Biochemist: The target is a bacterial flavodoxin: MTKSLVIYFSMTNNTKKVAEMIAQELGADTYRIQAKQPYTSEDLNWHNNNSRANREQEDNNSRPEFAGQLPDLTKYDRILIGHPTWWGIPPRIINTVIEKLDLGEKEVATFSTSGGSTYDQAQKVMNELIGSDVKPGRVLSSKKDVENWLRDIDFK

The starting design is an 86-residue minibinder: SLEEDIKVIEEALEVAKKNGDEEGVSVMKTVLRIAKKNPDFLRELAEVFNEWLEANGLKPETIEEQGKALLKFVFTTGGRHFAPQD

How does it sit?

Structural biologist: Every structure and effect on binding here comes from computation, not measurement. The binder's second helix lies along target W46, H47, N49, E58 and W87. Its third reaches target W87, Q121 and K124, and its fourth meets target H47, W87, G116 and S117. Its tail ends in D86, which hydrogen-bonds into the target's S10 to T15 stretch.

Biochemist: Binder F82, in helix 4, rests against target W87, and their backbones share a hydrogen bond. Does F82L weaken or strengthen predicted binding?

Structural biologist: It weakens it greatly. Leucine keeps both contacts, though the surroundings shift and binder H81 loses its hydrogen bond to target G116. The smaller side chain probably covers the tryptophan less well.

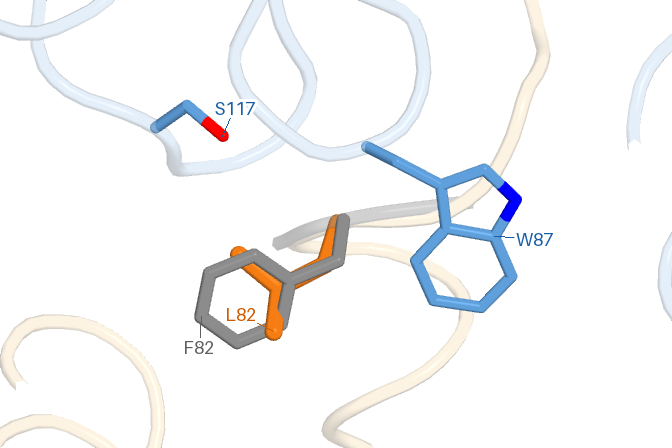
F82L beside target W87 and S117, with the old side chain gray, the new one orange and target residues blue. In every panel, a dashed line is a polar contact in that particular model; only those that persist from model to model count as bonds in the text.

Biochemist: Binder T30, in helix 2, hydrogen-bonds to target N49 and touches target N54 and W87. Is T30N predicted to improve on the template, our best design so far?

Structural biologist: No, it's a step backward. Only a bond from its backbone to target N49 is left. The more polar asparagine seems a poor substitute for threonine's compact packing.

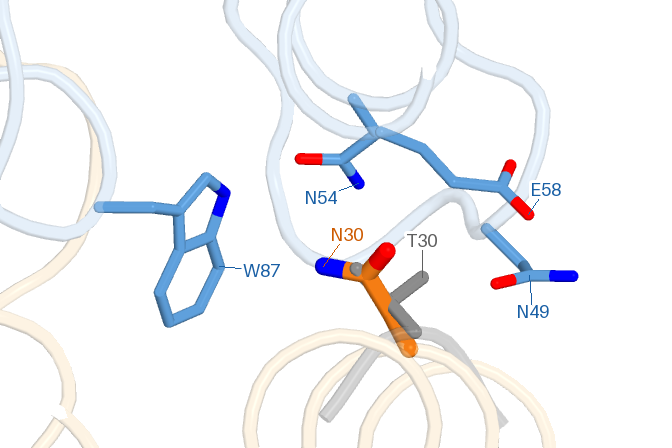
T30N with target N49, N54, E58 and W87.

Biochemist: Back to binder F82, against target W87. Is F82M an upgrade?

Structural biologist: No, a predicted downgrade, though milder than leucine. The contacts with target W87 persist, while binder D86 loses a hydrogen bond to target T15. Flexible methionine may only partly replace the ring's broad surface.

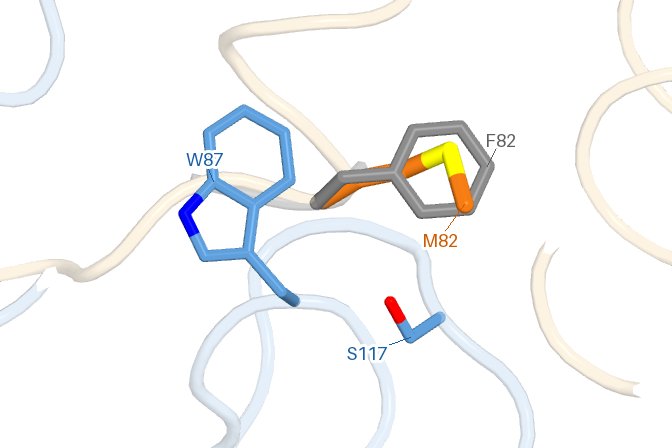
F82M with target W87 and S117.

Biochemist: Binder E44, in helix 3, hydrogen-bonds to target Q121. Does E44K weaken or strengthen binding?

Structural biologist: Predicted binding weakens sharply, and the lysine can't be placed reliably. It cannot accept a hydrogen bond as glutamate does, which may matter beside that glutamine.

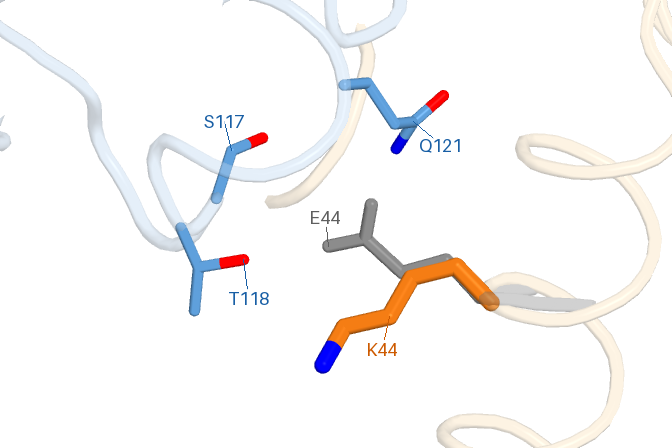
E44K with target S117, T118 and Q121.

Biochemist: Binder V74, in helix 4, only grazes target W46. Is V74A expected to improve on the template?

Structural biologist: Yes, by a wide margin, and it becomes the template. Alanine also just grazes that tryptophan, but contacts appear elsewhere: binder H81 with target S117, binder A83 with target W87, and a backbone hydrogen bond between binder D86 and target M11. Removing a beta-branched residue, awkward in helices, may let this helix and the tail settle better.

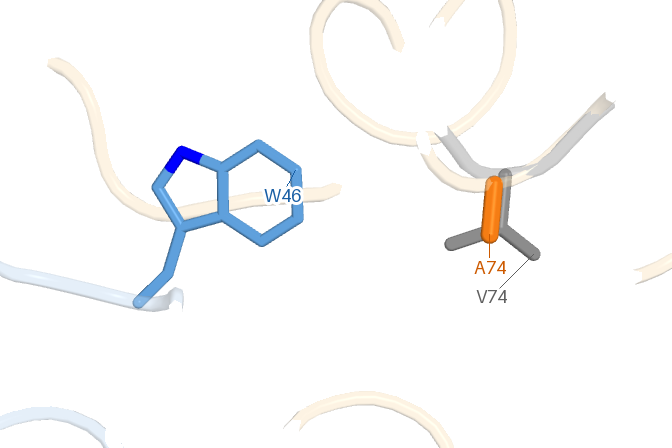
V74A with target W46.

Biochemist: Binder F41, in helix 3, leans on target W87 while its backbone bonds to target Q121. Is F41I an upgrade?

Structural biologist: No, a large predicted downgrade. The isoleucine's position is uncertain, so I can only infer that its branched shape fails to replace a flat ring against the tryptophan.

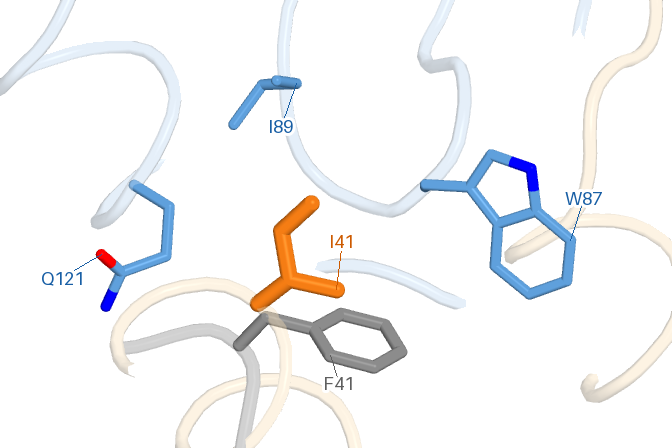
F41I with target W87, I89 and Q121.

Biochemist: Binder R80, in helix 4, hardly reaches target G115. Does R80Y weaken or strengthen modelled binding?

Structural biologist: It weakens it. Tyrosine makes the same marginal contact, so the contacts don't explain this round.

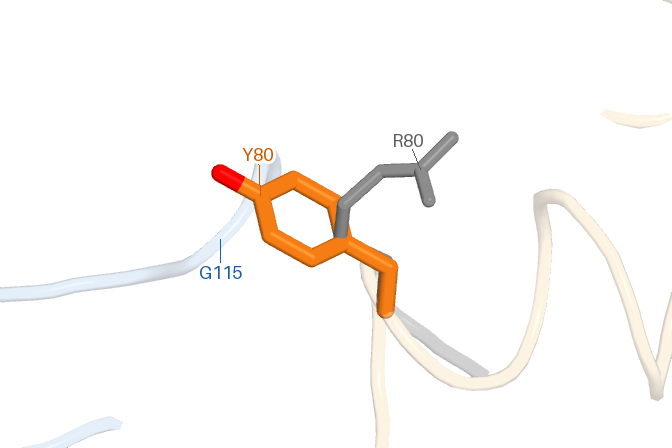
R80Y with target G115.

Biochemist: Binder F75, also in helix 4, lies against target H47. Is F75L predicted to beat the template?

Structural biologist: No, it's a step backward. Leucine merely brushes target W46 and H47, and probably lacks the reach to cover the histidine.

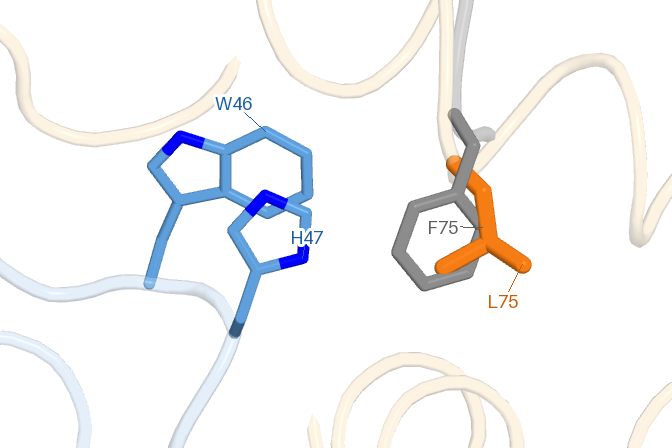
F75L with target W46 and H47.

Biochemist: Binder S26, in helix 2, nestles against target N49, hydrogen-bonding to its side chain and to the target backbone at H47 and N49. Is S26N an upgrade?

Structural biologist: No, a major downgrade in the predictions. Asparagine still touches target N49, but those hydrogen bonds vanish. This loop appears to need a short hydroxyl at close range.

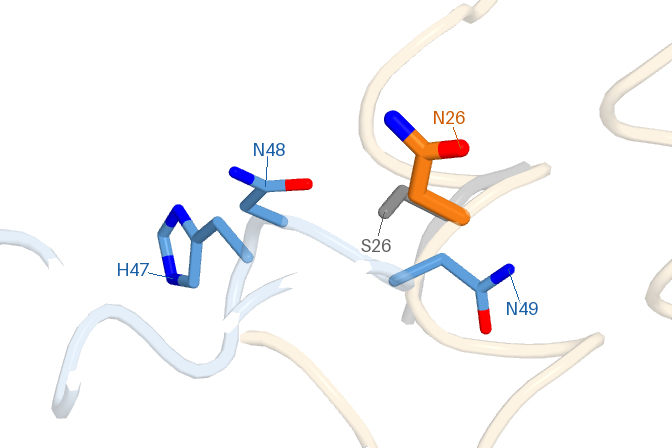
S26N with target H47, N48 and N49.

Biochemist: In this template, binder E44 touches target S117 besides bonding to target Q121. Does E44T weaken or strengthen binding?

Structural biologist: It's predicted to weaken it greatly, with no dependable placement for threonine. Together with the lysine result, that suggests the site favors glutamate's combination of reach and negative charge.

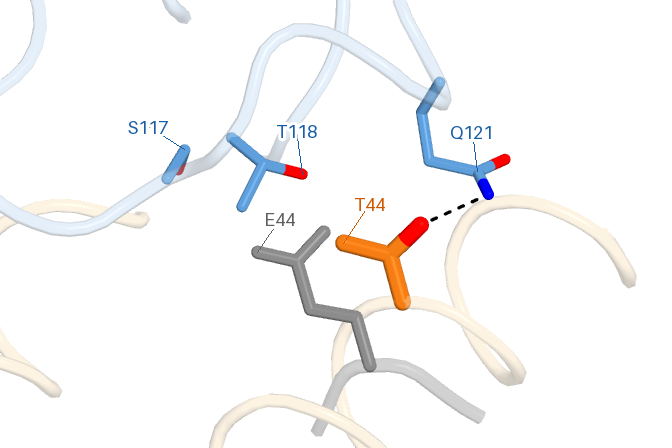
E44T with target S117, T118 and Q121.

Biochemist: Binder F82 still has its packing and backbone bond with target W87. Is F82H expected to be an improvement?

Structural biologist: No, a big step backward, and the histidine's position is unresolved. Its ring is smaller and more polar. Taken with leucine and methionine, this points to a need for a broad, nonpolar aromatic face.

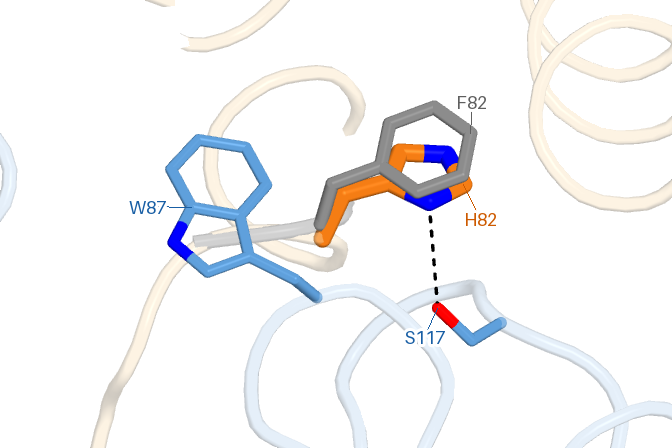
F82H with target W87 and S117.

Biochemist: Binder A74 barely meets target W46. Is A74M an upgrade?

Structural biologist: Yes, a predicted upgrade, and it becomes the template. Methionine reaches target W87 and packs against it. Like alanine it suits a helix, and its length probably adds hydrophobic contact. Valine's drawback may therefore be its branching more than its size.

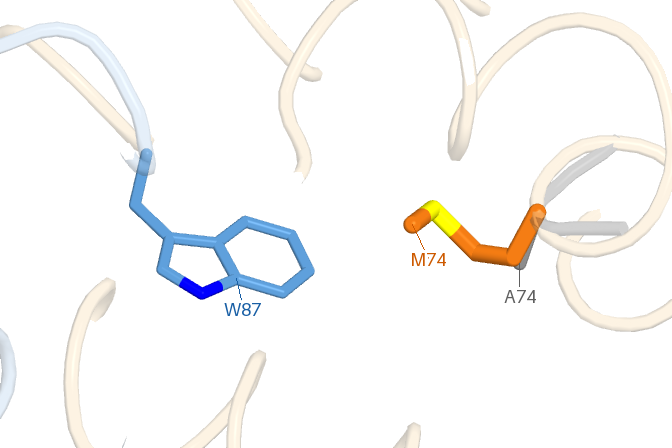
A74M with target W87.

Biochemist: Binder R33, in helix 2, lies against target E58 and forms a salt bridge with it. Does R33K weaken or strengthen binding?

Structural biologist: Neither; predicted binding is about steady, and the template keeps arginine. Lysine preserves both contacts, so either long, positive side chain seems to serve.

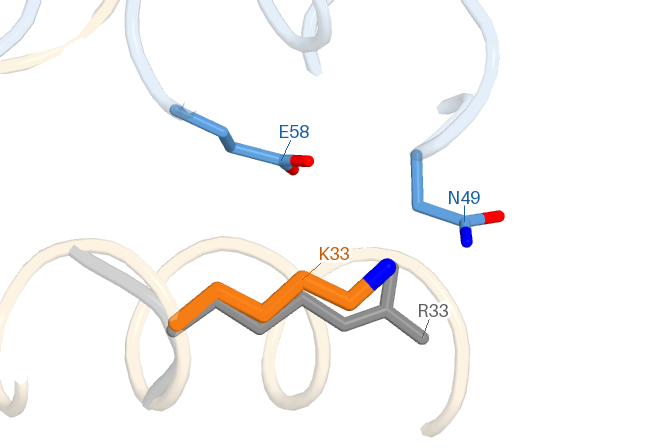
R33K with target N49 and E58.

Biochemist: Binder Q85, in the tail, now only skims target W86. Is Q85P predicted to improve on the template?

Structural biologist: No, it's a step backward. Proline touches target T12 and L44, and its backbone bonds to target W86. However, neighboring binder D86 loses its packing against target S10 and its hydrogen bonds to target M11. A stiffer tail may seat the aspartate less well.

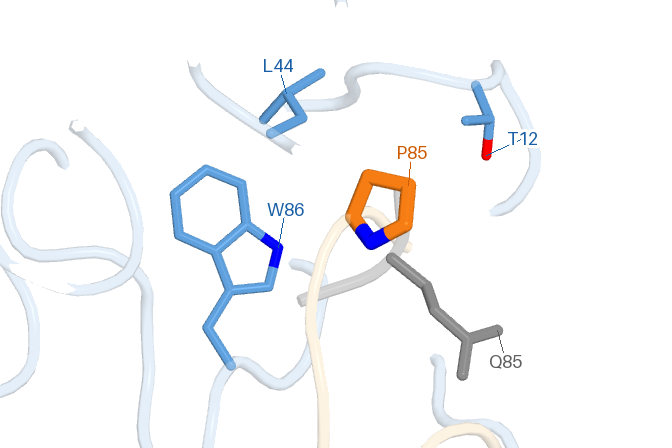
Q85P with target T12, L44 and W86.

Biochemist: Starting again from binder Q85 and its light touch on target W86, is Q85Y an upgrade?

Structural biologist: No, a computed downgrade. Tyrosine hydrogen-bonds to target W46 and, through its backbone, to target W86. Meanwhile binder D86 loses a backbone bond to target M11 and its contact with target P84. As with proline, disturbing the aspartate seems to outweigh the local gains.

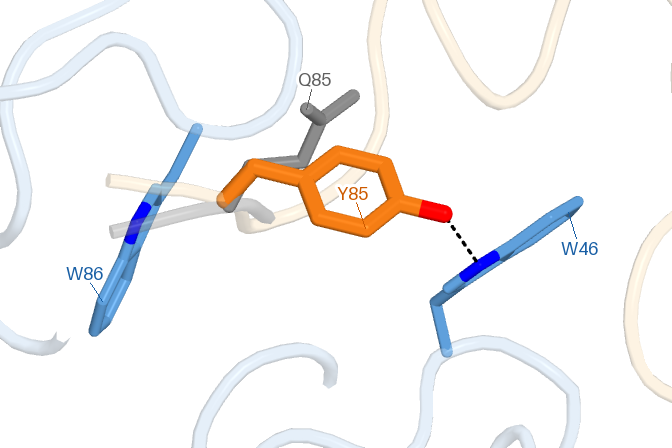
Q85Y with target W46 and W86.

Biochemist: Binder F41 has its ring against target W87 and its backbone bonded to target Q121. Does F41Y weaken or strengthen predicted binding?

Structural biologist: It weakens it severely. Tyrosine still meets the tryptophan, but the backbone bond is gone. The added hydroxyl may crowd the site or be costly to bury. Given the isoleucine result too, both shape and nonpolar character seem to matter.

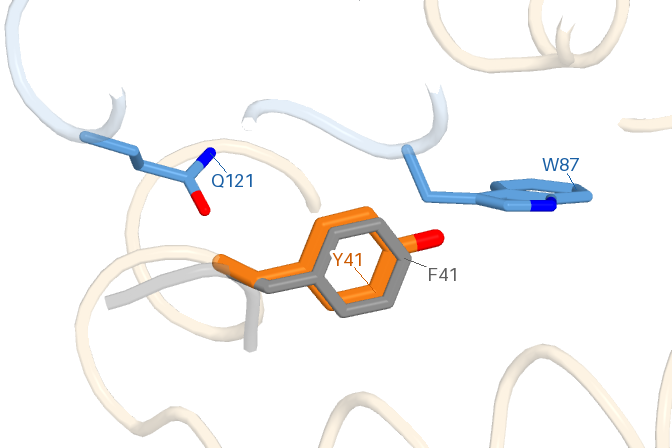
F41Y with target W87 and Q121.

Biochemist: Which design comes out best overall?

Structural biologist: The one with the single net mutation V74M, reached by way of alanine. It is predicted to bind far better than the starting design, with a confidently modelled interface.

Its sequence is: SLEEDIKVIEEALEVAKKNGDEEGVSVMKTVLRIAKKNPDFLRELAEVFNEWLEANGLKPETIEEQGKALLKFMFTTGGRHFAPQD

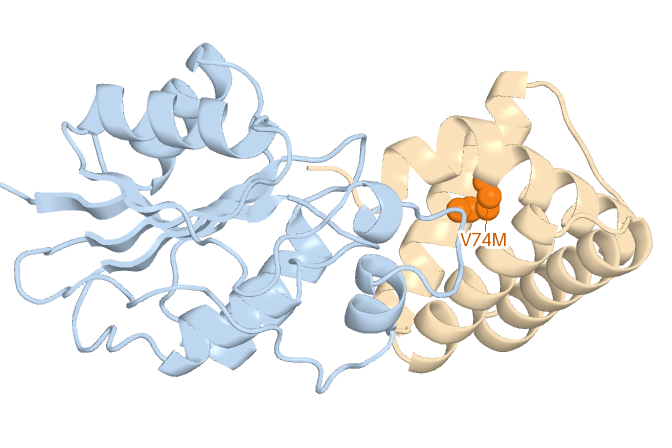
The final complex, with the target pale blue, the binder pale orange and the V74M side chain as orange spheres.

Biochemist: So what does this target want from a binder?

Structural biologist: The predictions favor a largely hydrophobic cradle around target W87, with phenylalanine at binder positions 41 and 82, threonine at 30 and methionine at 74. Binder V31, I34, A83 and P84 also line it, though no mutation tests them. Nearby, binder F75 covers target H47.

Around that core, they favor closely fitted polar groups: small binder S26 against the target backbone at H47 and N49, binder E44 reaching target Q121, and arginine or lysine at binder 33 opposite target E58. Binder D86 appears to anchor the tail at target S10 to T15, though that evidence is indirect.

On the binder, they disfavor smaller or more polar replacements for the phenylalanines, valine at 74, asparagine at 26 or 30, lysine or threonine at 44, and tyrosine at 80. They also argue against proline or tyrosine at 85, where new contacts come at the expense of those made by binder D86.